The target is an AraC effector-binding domain-containing protein.

Target sequence: MQPRIETIAAKTLVGMRLTMSLTHNRTSDLWRAFMPLRHQIANQLSTELISLQTYPAGYFDAFNPAVEFEKWALAEMSDVGNVPDKMQAFTLPGGLYAVFLDKGSSSDTRTIQYIFTTWLPASAYELDHRPHFEVLGANYKNADPHSEEEIWIPIRPKTMAIPI

Starting minibinder: MVEEELKKFVKELKKVEKELEKLYYEYEKKGGPENEAVVDALYVAMQNTKETRFLVEFLIMFYEKAEKKEKKQ

The predicted pose of the binder on its target:
Amino acid sequence: MQPRIETIAAKTLVGMRLTMSLTHNRTSDLWRAFMPLRHQIANQLSTELISLQTYPAGYFDAFNPAVEFEKWALAEMSDVGNVPDKMQAFTLPGGLYAVFLDKGSSSDTRTIQYIFTTWLPASAYELDHRPHFEVLGANYKNADPHSEEEIWIPIRPKTMAIPI
Amino acid sequence: MVEEELKKFVKELKKVEKELEKLYYEYEKKGGPENEAVVDALYVAMQNTKETRFLVEFLIMFYEKAEKKEKKQ
């Protein structure tokens, strides 16, 4: 399964964040706080919800589940001037992404393990130091009842220079 | 091997995650205040399952790395 390769402009998102690690994981606390308050987001552009991670440099180079990262629960809004009191604006960097679509009925080849151990090494790309994120409900505005998760991986072209 | 067993576990977690996602969409479509708590709970449950799957996948990645190093010895 090949991802689509997509270039996007920067986006303004709104939501909540928590610092956590895989061994001190606070994802449940994050979403329990966010979900009841998401209706306070004025002019939300869609029903899409975004789970976003900002990892420290080198996070994927070694297995250390105690290393902290920041996780965001986010939605896209049209106007940053109306950010709810308990929420913050987040600017999603623009640029090149590999987008993996998980349709649910057919395949588990679009896992994070597959992406990092199989697809990315064999591709023309390498990981770029920008946020990773997943989008749920990406196709709901097109009335597709089978909308599934998208996994967005920040990429850049591999360095092609080989020393002589 | 341990990573093969973990990969089977990842498949089972993904099935549960997709079932929760399907229920989430069903209740989201129904709408209304009587379904809001159910929608929120299903989304949180789906995210918890995803988080567990990610941890297991992260572990698999490093078993695969370690095996490659040992074979080069």

All structures and binding outcomes here were computed, and none was measured.

The first variant combined E26K and F62K in the binder. Glu26 had no stable contact, while Phe62, on helix 2, lay against the target loop from Phe60 to Phe63. The result was a predicted loss of affinity against the starting design, which remained the current lead. Neither lysine held a contact, and binder Leu59 lost target Phe63, so weaker packing on that loop was the likely cost.

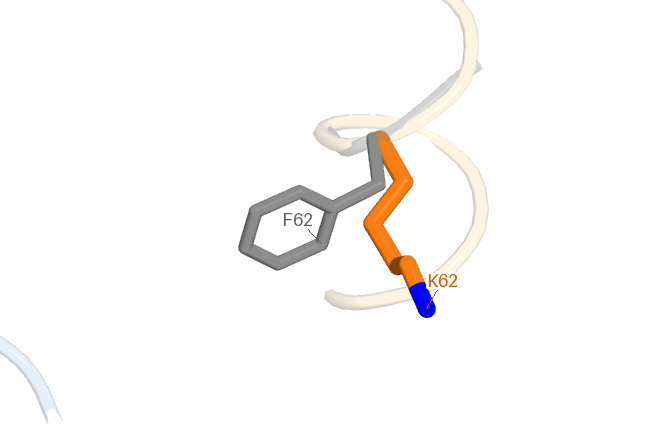
F62K, with the old binder overlaid on the new pose and no target residue near enough to draw (close-ups show old side chains gray, new ones orange and target residues blue). Dashes in these pictures mark polar contacts in a single prediction; only those that persist from model to model count as bonds in the text.

Y43H and F54P changed two aromatics on helix 2. Tyr43 sat against target Trp31, Met35, Leu49 and Leu136, and Phe54 against target Leu22 and Ile112. One would expect this variant to bind far more weakly than the current lead. It could not be placed reliably on the target. Histidine is smaller and more polar than tyrosine, and proline disrupts helices, so either could have been responsible.

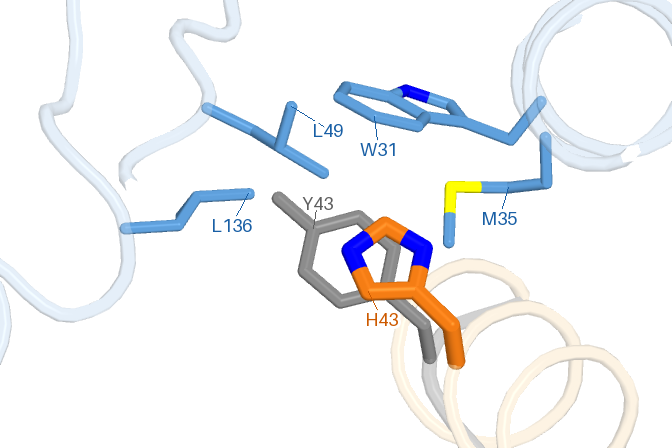
Y43H with target Trp31, Met35, Leu49 and Leu136.

E51Q and F58M came next. Glu51 touched target Asn25 and Thr27, and Phe58 rested on target Leu22, Tyr59, Phe60 and Phe63. The pair made the binder a better predicted partner, and this became the current lead. Gln51 hydrogen-bonded to target Thr27 and Lys71. Met58 kept all four hydrophobic neighbors, while binder Phe54 gained target Tyr55 and Phe60. The new bonds may have helped, as may a flexible methionine letting Phe54 settle in.

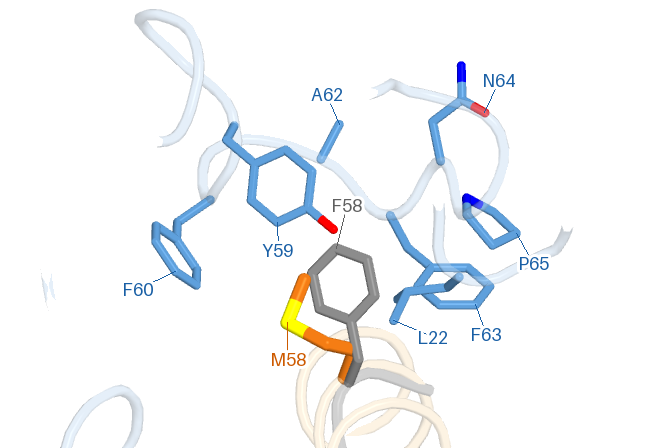
F58M with target Leu22, Tyr59, Phe60 and Phe63.

K18D altered a helix 1 residue lying on target Gly104, and Q47F a helix 2 residue lying on target Trp31. Predicted affinity trailed the current lead's by a wide margin, and no trustworthy complex emerged. Aspartate favors helices poorly and a rigid ring might not fit where glutamine did, but the two effects could not be separated.

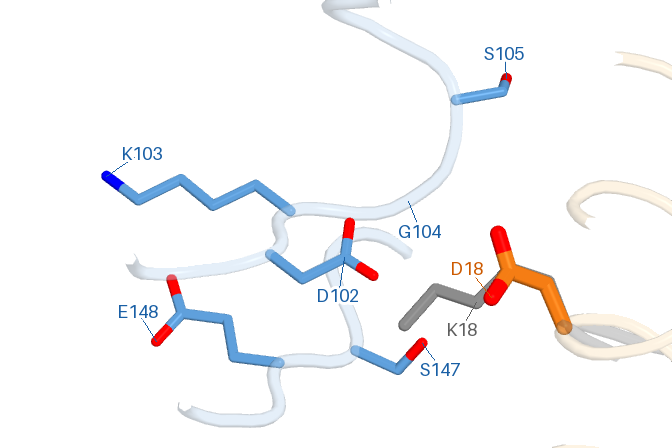
K18D with target Asp102, Gly104 and Ser147.

Y43F and F54G returned to the aromatics. Tyr43 still had its four hydrophobic partners, and Phe54 now touched target Leu22, Tyr55, Tyr59, Phe60 and Ile112. A large loss of affinity was predicted. Phe43 kept all of the tyrosine's partners, whereas Gly54 held none. That pointed to the emptied hydrophobic site at 54, perhaps compounded by glycine loosening the helix.

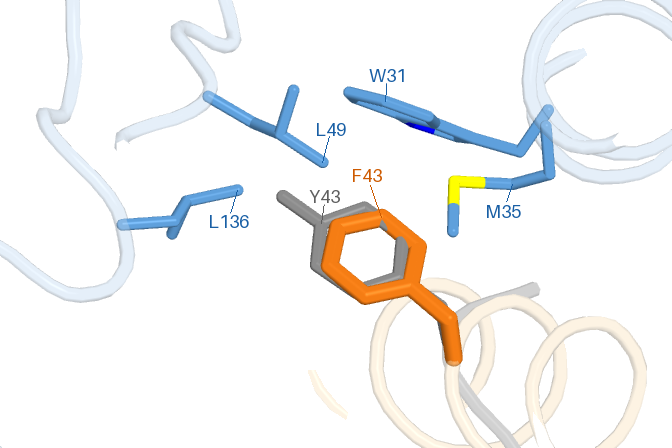
Y43F with target Trp31, Met35, Leu49 and Leu136.

Another variant paired V39E with L59V, both on helix 2. Val39 only grazed target Arg38, and Leu59 leaned on target Phe63. One would expect binding about as tight as the current lead's, so neither was kept. Glu39 formed a salt bridge with Arg38, and Val59 still reached Phe63. Salt bridges at an interface's edge often add little, because water competes for both charges.

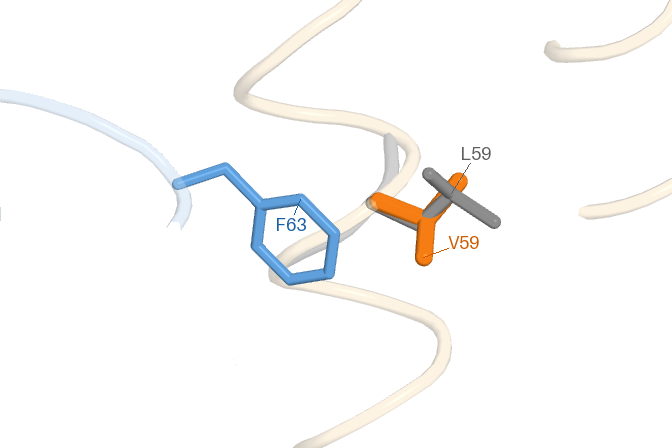
L59V with target Phe63.

K14R and Y25F were both on helix 1. Lys14 paired with target Asp102 and touched Thr111, while Tyr25 contacted target Leu136 and Ser147 and hydrogen-bonded to the Gly137 backbone. These mutations made no real difference to predicted binding and were dropped. Arg14 preserved both lysine contacts. Phe25 lost the hydrogen bond but lay against target Leu136, Gly137, Tyr140 and Glu148, suggesting that the hydroxyl was dispensable.

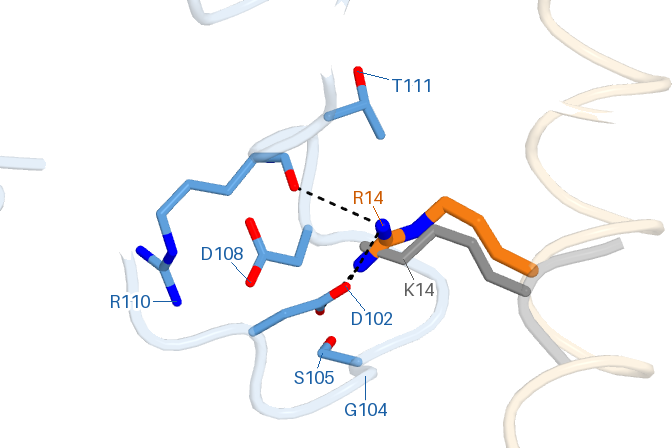
K14R with target Asp102, Asp108 and Thr111.

K18A shortened the lysine on target Gly104, and M61R replaced a helix 2 methionine nestled against target Gln113, Phe116 and Thr117. The modelled affinity fell below the current lead's. Ala18 still touched Gly104, and Arg61 kept Phe116 and Thr117 while hydrogen-bonding to the target Phe60 backbone. Binder Met58 lost target Tyr59, though, and a charge beside these aromatic rings may have been costly.

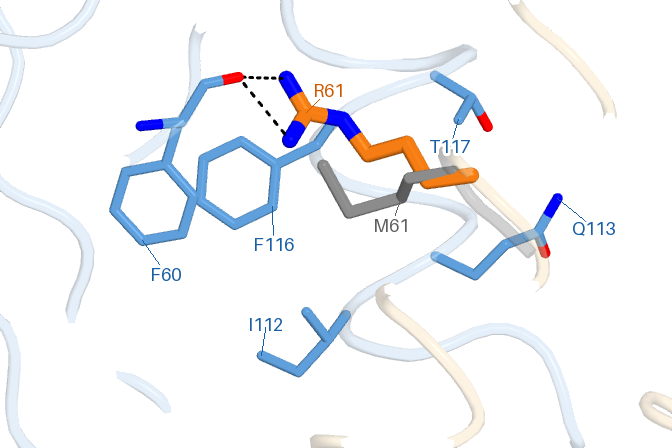
M61R with target Phe60, Gln113, Phe116 and Thr117.

V39L and M58V were tried together. Val39 was at the fringe near target Arg38, while Met58 lay among target Leu22, Tyr59, Phe60 and Phe63. The prediction was a steep drop in affinity, with no dependable binding mode. M58V was the likelier culprit, since a short, β-branched valine has less reach than methionine and suits a helix less well.

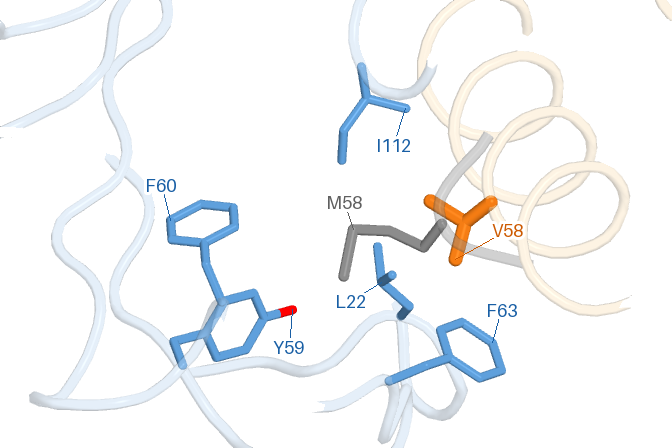
M58V with target Leu22, Tyr59, Phe60 and Phe63.

F54I and M61F swapped one hydrophobe for another at each site. Phe54 occupied the patch around target Leu22, Phe60 and Ile112, and Met61 touched target Gln113, Phe116 and Thr117. One would expect much weaker binding than with the current lead. Ile54 made no lasting contact, and Phe61 kept only Thr117. Shape and reach apparently mattered as well as hydrophobicity.

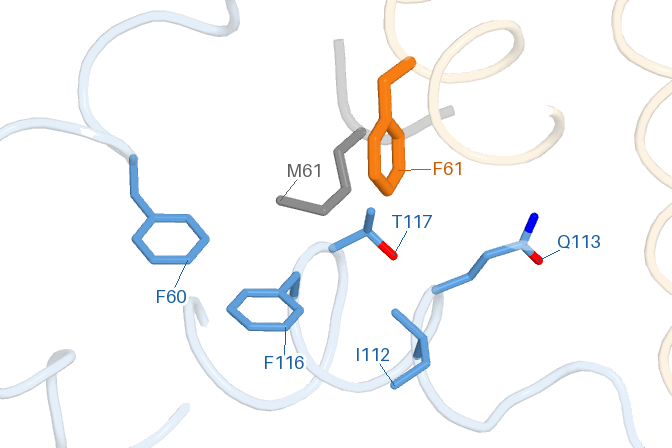
M61F with target Phe60, Gln113, Phe116 and Thr117.

F62Q and E64I lay further along helix 2. Phe62 by now touched only target Phe63, and Glu64 hydrogen-bonded to target Gln113 and Thr117. Together they improved predicted binding, and the variant became the current lead. Gln62 retained Phe63, which the earlier lysine had not, and Ile64 packed against Gln113 and Thr117. Binder Glu57 also gained hydrogen bonds to target Thr111 and the Gln113 backbone. Nonpolar packing may have been worth more than Glu64's bonds, though neither mutation was tested alone.

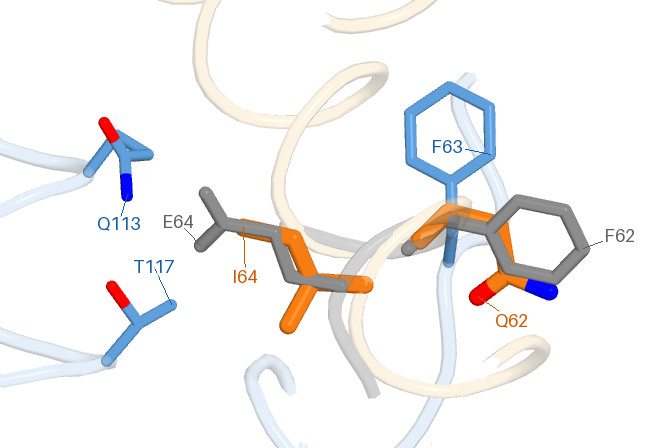
E64I and F62Q with target Phe63, Gln113 and Thr117.

Next were Y25Q and T52E. Tyr25 rested on target Gly137 and bonded to its backbone, while Thr52, on helix 2, had no persistent partner. The predicted affinity exceeded that of the current lead, which this variant replaced. Gln25 hydrogen-bonded to target Ser147 and Glu52 to target Asn25, although binder Gln51 lost its bond to target Thr27. Long polar side chains seemed well matched to these polar target loops.

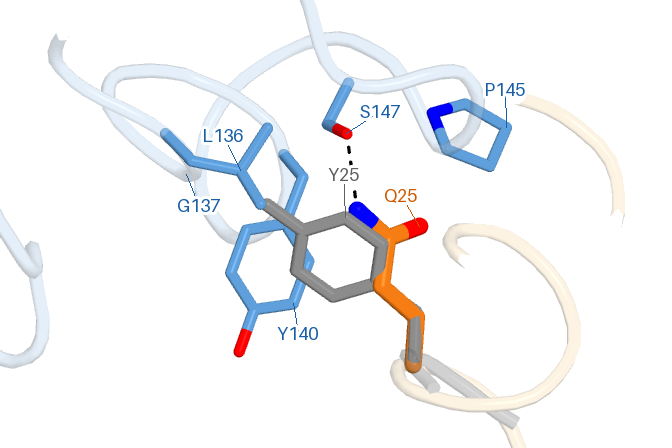
Y25Q with target Gly137, Tyr140 and Ser147.

E21P and E28A removed two acids from helix 1. Glu21 lay on target Leu136 and hydrogen-bonded to Ser147, while Glu28 just brushed target Tyr140. This variant came with a predicted affinity loss. Neither new residue held a contact, and binder Tyr43 lost Leu136. Proline probably did more of the harm, removing contacts and straining the helix.

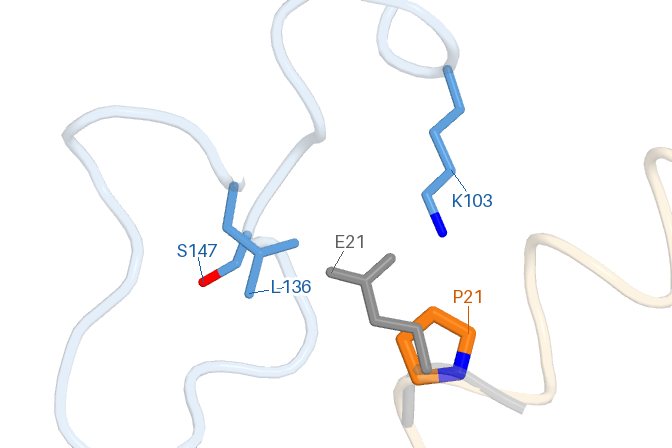
E21P with target Lys103, Leu136 and Ser147.

Q47W and K50N changed the middle of helix 2, where Gln47 touched target Trp31 and Lys50 formed a salt bridge with target Glu149. One would expect a far weaker binder than the current lead. The binder shifted, Trp47 lay on target Leu136 instead, and Asn50 made only a hydrogen bond to Glu149. As with Q47F, a ring at 47 may have been too bulky, and the lost charge pair could have added to the cost.

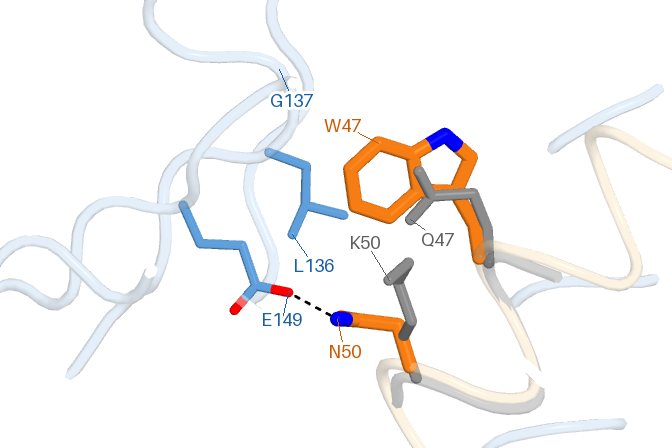
Q47W and K50N with target Leu136, Gly137 and Glu149, the old binder overlaid on the new pose.

E28W enlarged the residue skimming target Tyr140, and Q51N shortened the one touching target Thr27 and hydrogen-bonding to Lys71. They made predicted binding much worse. Trp28 found target Thr47 and Ala138, and Asn51 bonded to target Asn25 and Lys71. However, binder Asn48 and Glu52 both lost their bonds to Asn25, so the shorter amide may have upset this polar network. A contribution from the tryptophan could not be excluded.

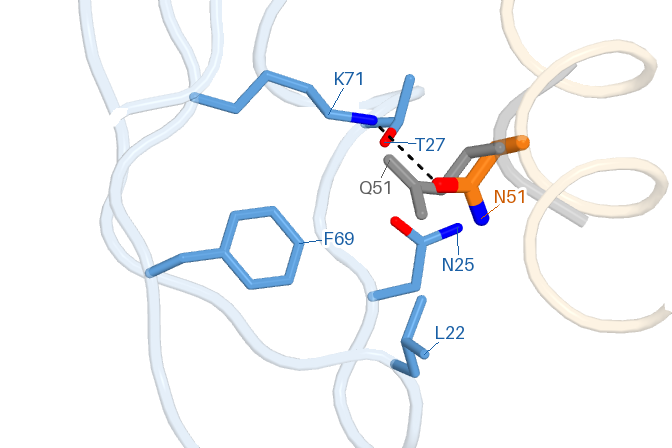
Q51N with target Asn25, Thr27 and Lys71.

K7Y and K18R were both on helix 1. Lys7 hardly reached target Gln113, while Lys18 touched target Gly104 and bonded to the Ser147 backbone. Computed affinity roughly equaled the current lead's, and the mutations were not kept. Tyr7 hydrogen-bonded to Gln113, and Arg18 bonded to the Gly104 backbone instead of Ser147. These peripheral contacts apparently added little.

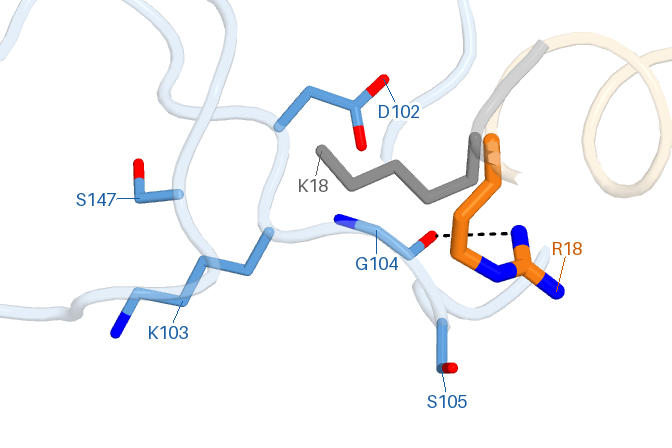
K18R with target Asp102, Gly104 and Ser147.

K14E and E52P followed. Lys14 formed the salt bridge with target Asp102, and Glu52 the hydrogen bond with target Asn25. Affinity was predicted to fall sharply. Glu14 touched only target Arg110, Pro52 had no stable contact, and binder Phe54 lost target Phe60. Either an acid near Asp102 or a proline in the main binding helix could explain it.

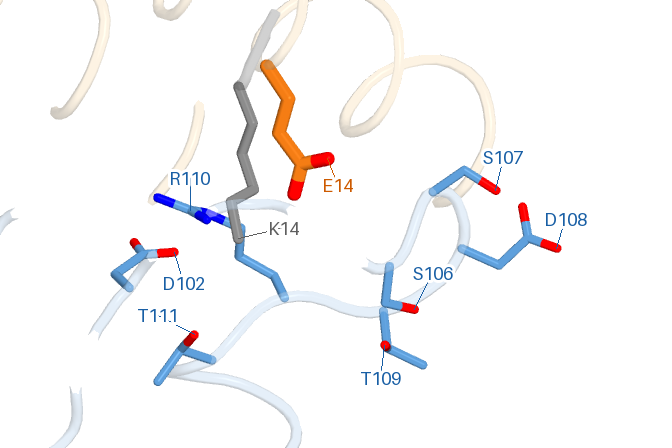
K14E with target Asp102, Asp108 and Arg110.

K11L and V39D changed two marginal positions, Lys11 on helix 1 near target Ser106 and Val39 near target Arg38. One would expect this variant to bind far less tightly than the current lead. No credible complex was obtained, which the original contacts did not explain. Glutamate had been tolerated at 39, so negative charge alone was an unlikely cause.

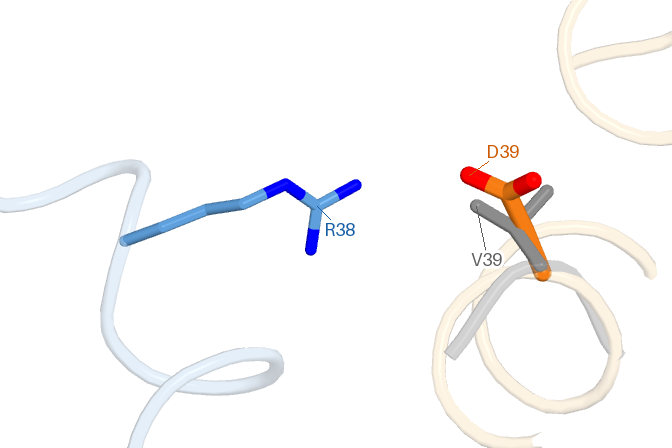
V39D with target Arg38, the variant overlaid on the earlier design's pose.

K18E reversed the charge beside target Gly104 and Ser147, and V44A trimmed a helix 2 residue touching target Ser28, Trp31 and Arg32. Predicted binding was essentially unchanged, and the current lead stayed. Glu18 bonded to the target Ser105 backbone, and Ala44 kept Trp31 and Arg32. Position 18 thus seemed not to need a positive charge, which cast more suspicion on Q47F and M61R in the earlier pairs.

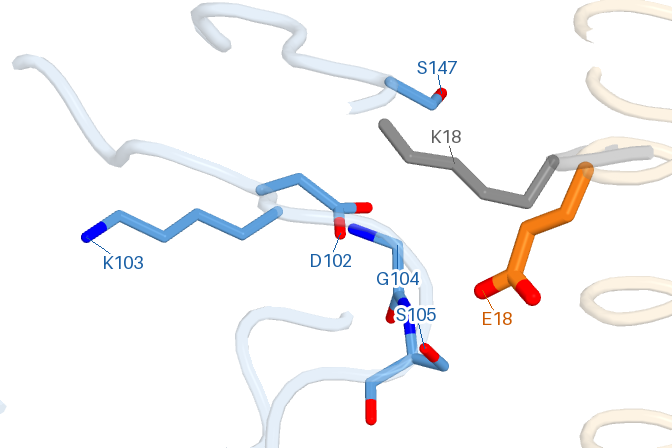
K18E with target Asp102, Gly104 and Ser105.

The best design carried Y25Q, E51Q, T52E, F58M, F62Q and E64I. It was predicted to bind far better than the starting design, with a confidently modelled interface.

Final sequence: MVEEELKKFVKELKKVEKELEKLYQEYEKKGGPENEAVVDALYVAMQNTKQERFLVEMLIMQYIKAEKKEKKQ

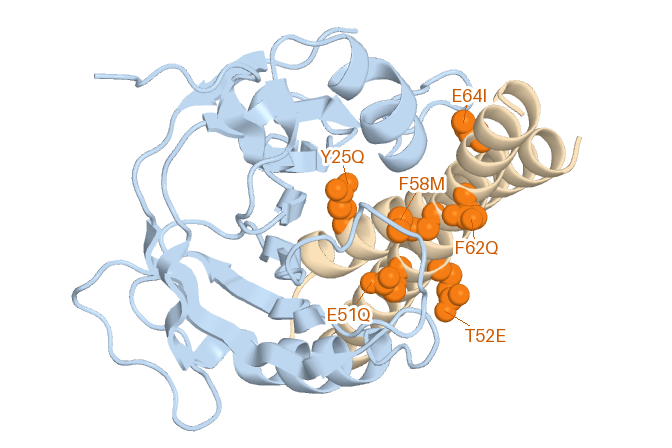
The final complex, with the target pale blue, the binder pale orange and side chains that differ from the start as orange spheres.

For this target, the predictions favor a binder whose second helix covers two hydrophobic patches. Binder Phe54 and Met58 fill the one around target Leu22, Phe60, Phe63 and Ile112, with Met61 beside them on target Phe116. Position 54 appears to need an aromatic ring, while 58 and 61 suit long, flexible, nonpolar side chains. The other patch, at target Trp31, Met35, Leu49 and Leu136, takes Tyr43, with the slender Gln47 alongside.

Around these, the predictions favor positive charges at binder 14 and 50, facing target Asp102 and Glu149. They also favor hydrogen bonds from binder Asn48, Gln51 and Glu52 to target Asn25, Ser28 and Lys71, from binder Glu57 to target Thr111, and from binder Glu21 and Gln25 to target Ser147. Glutamine at 62 and isoleucine at 64 suit the far end of helix 2, while positions 7, 18, 44 and 59 look more forgiving.

The changes to avoid are helix prolines, smaller residues at 54, valine at 58, rings at 47, arginine or phenylalanine at 61, a shorter amide at 51 and charge reversal at 14. Since all mutations came in pairs, each of these preferences remains an inference.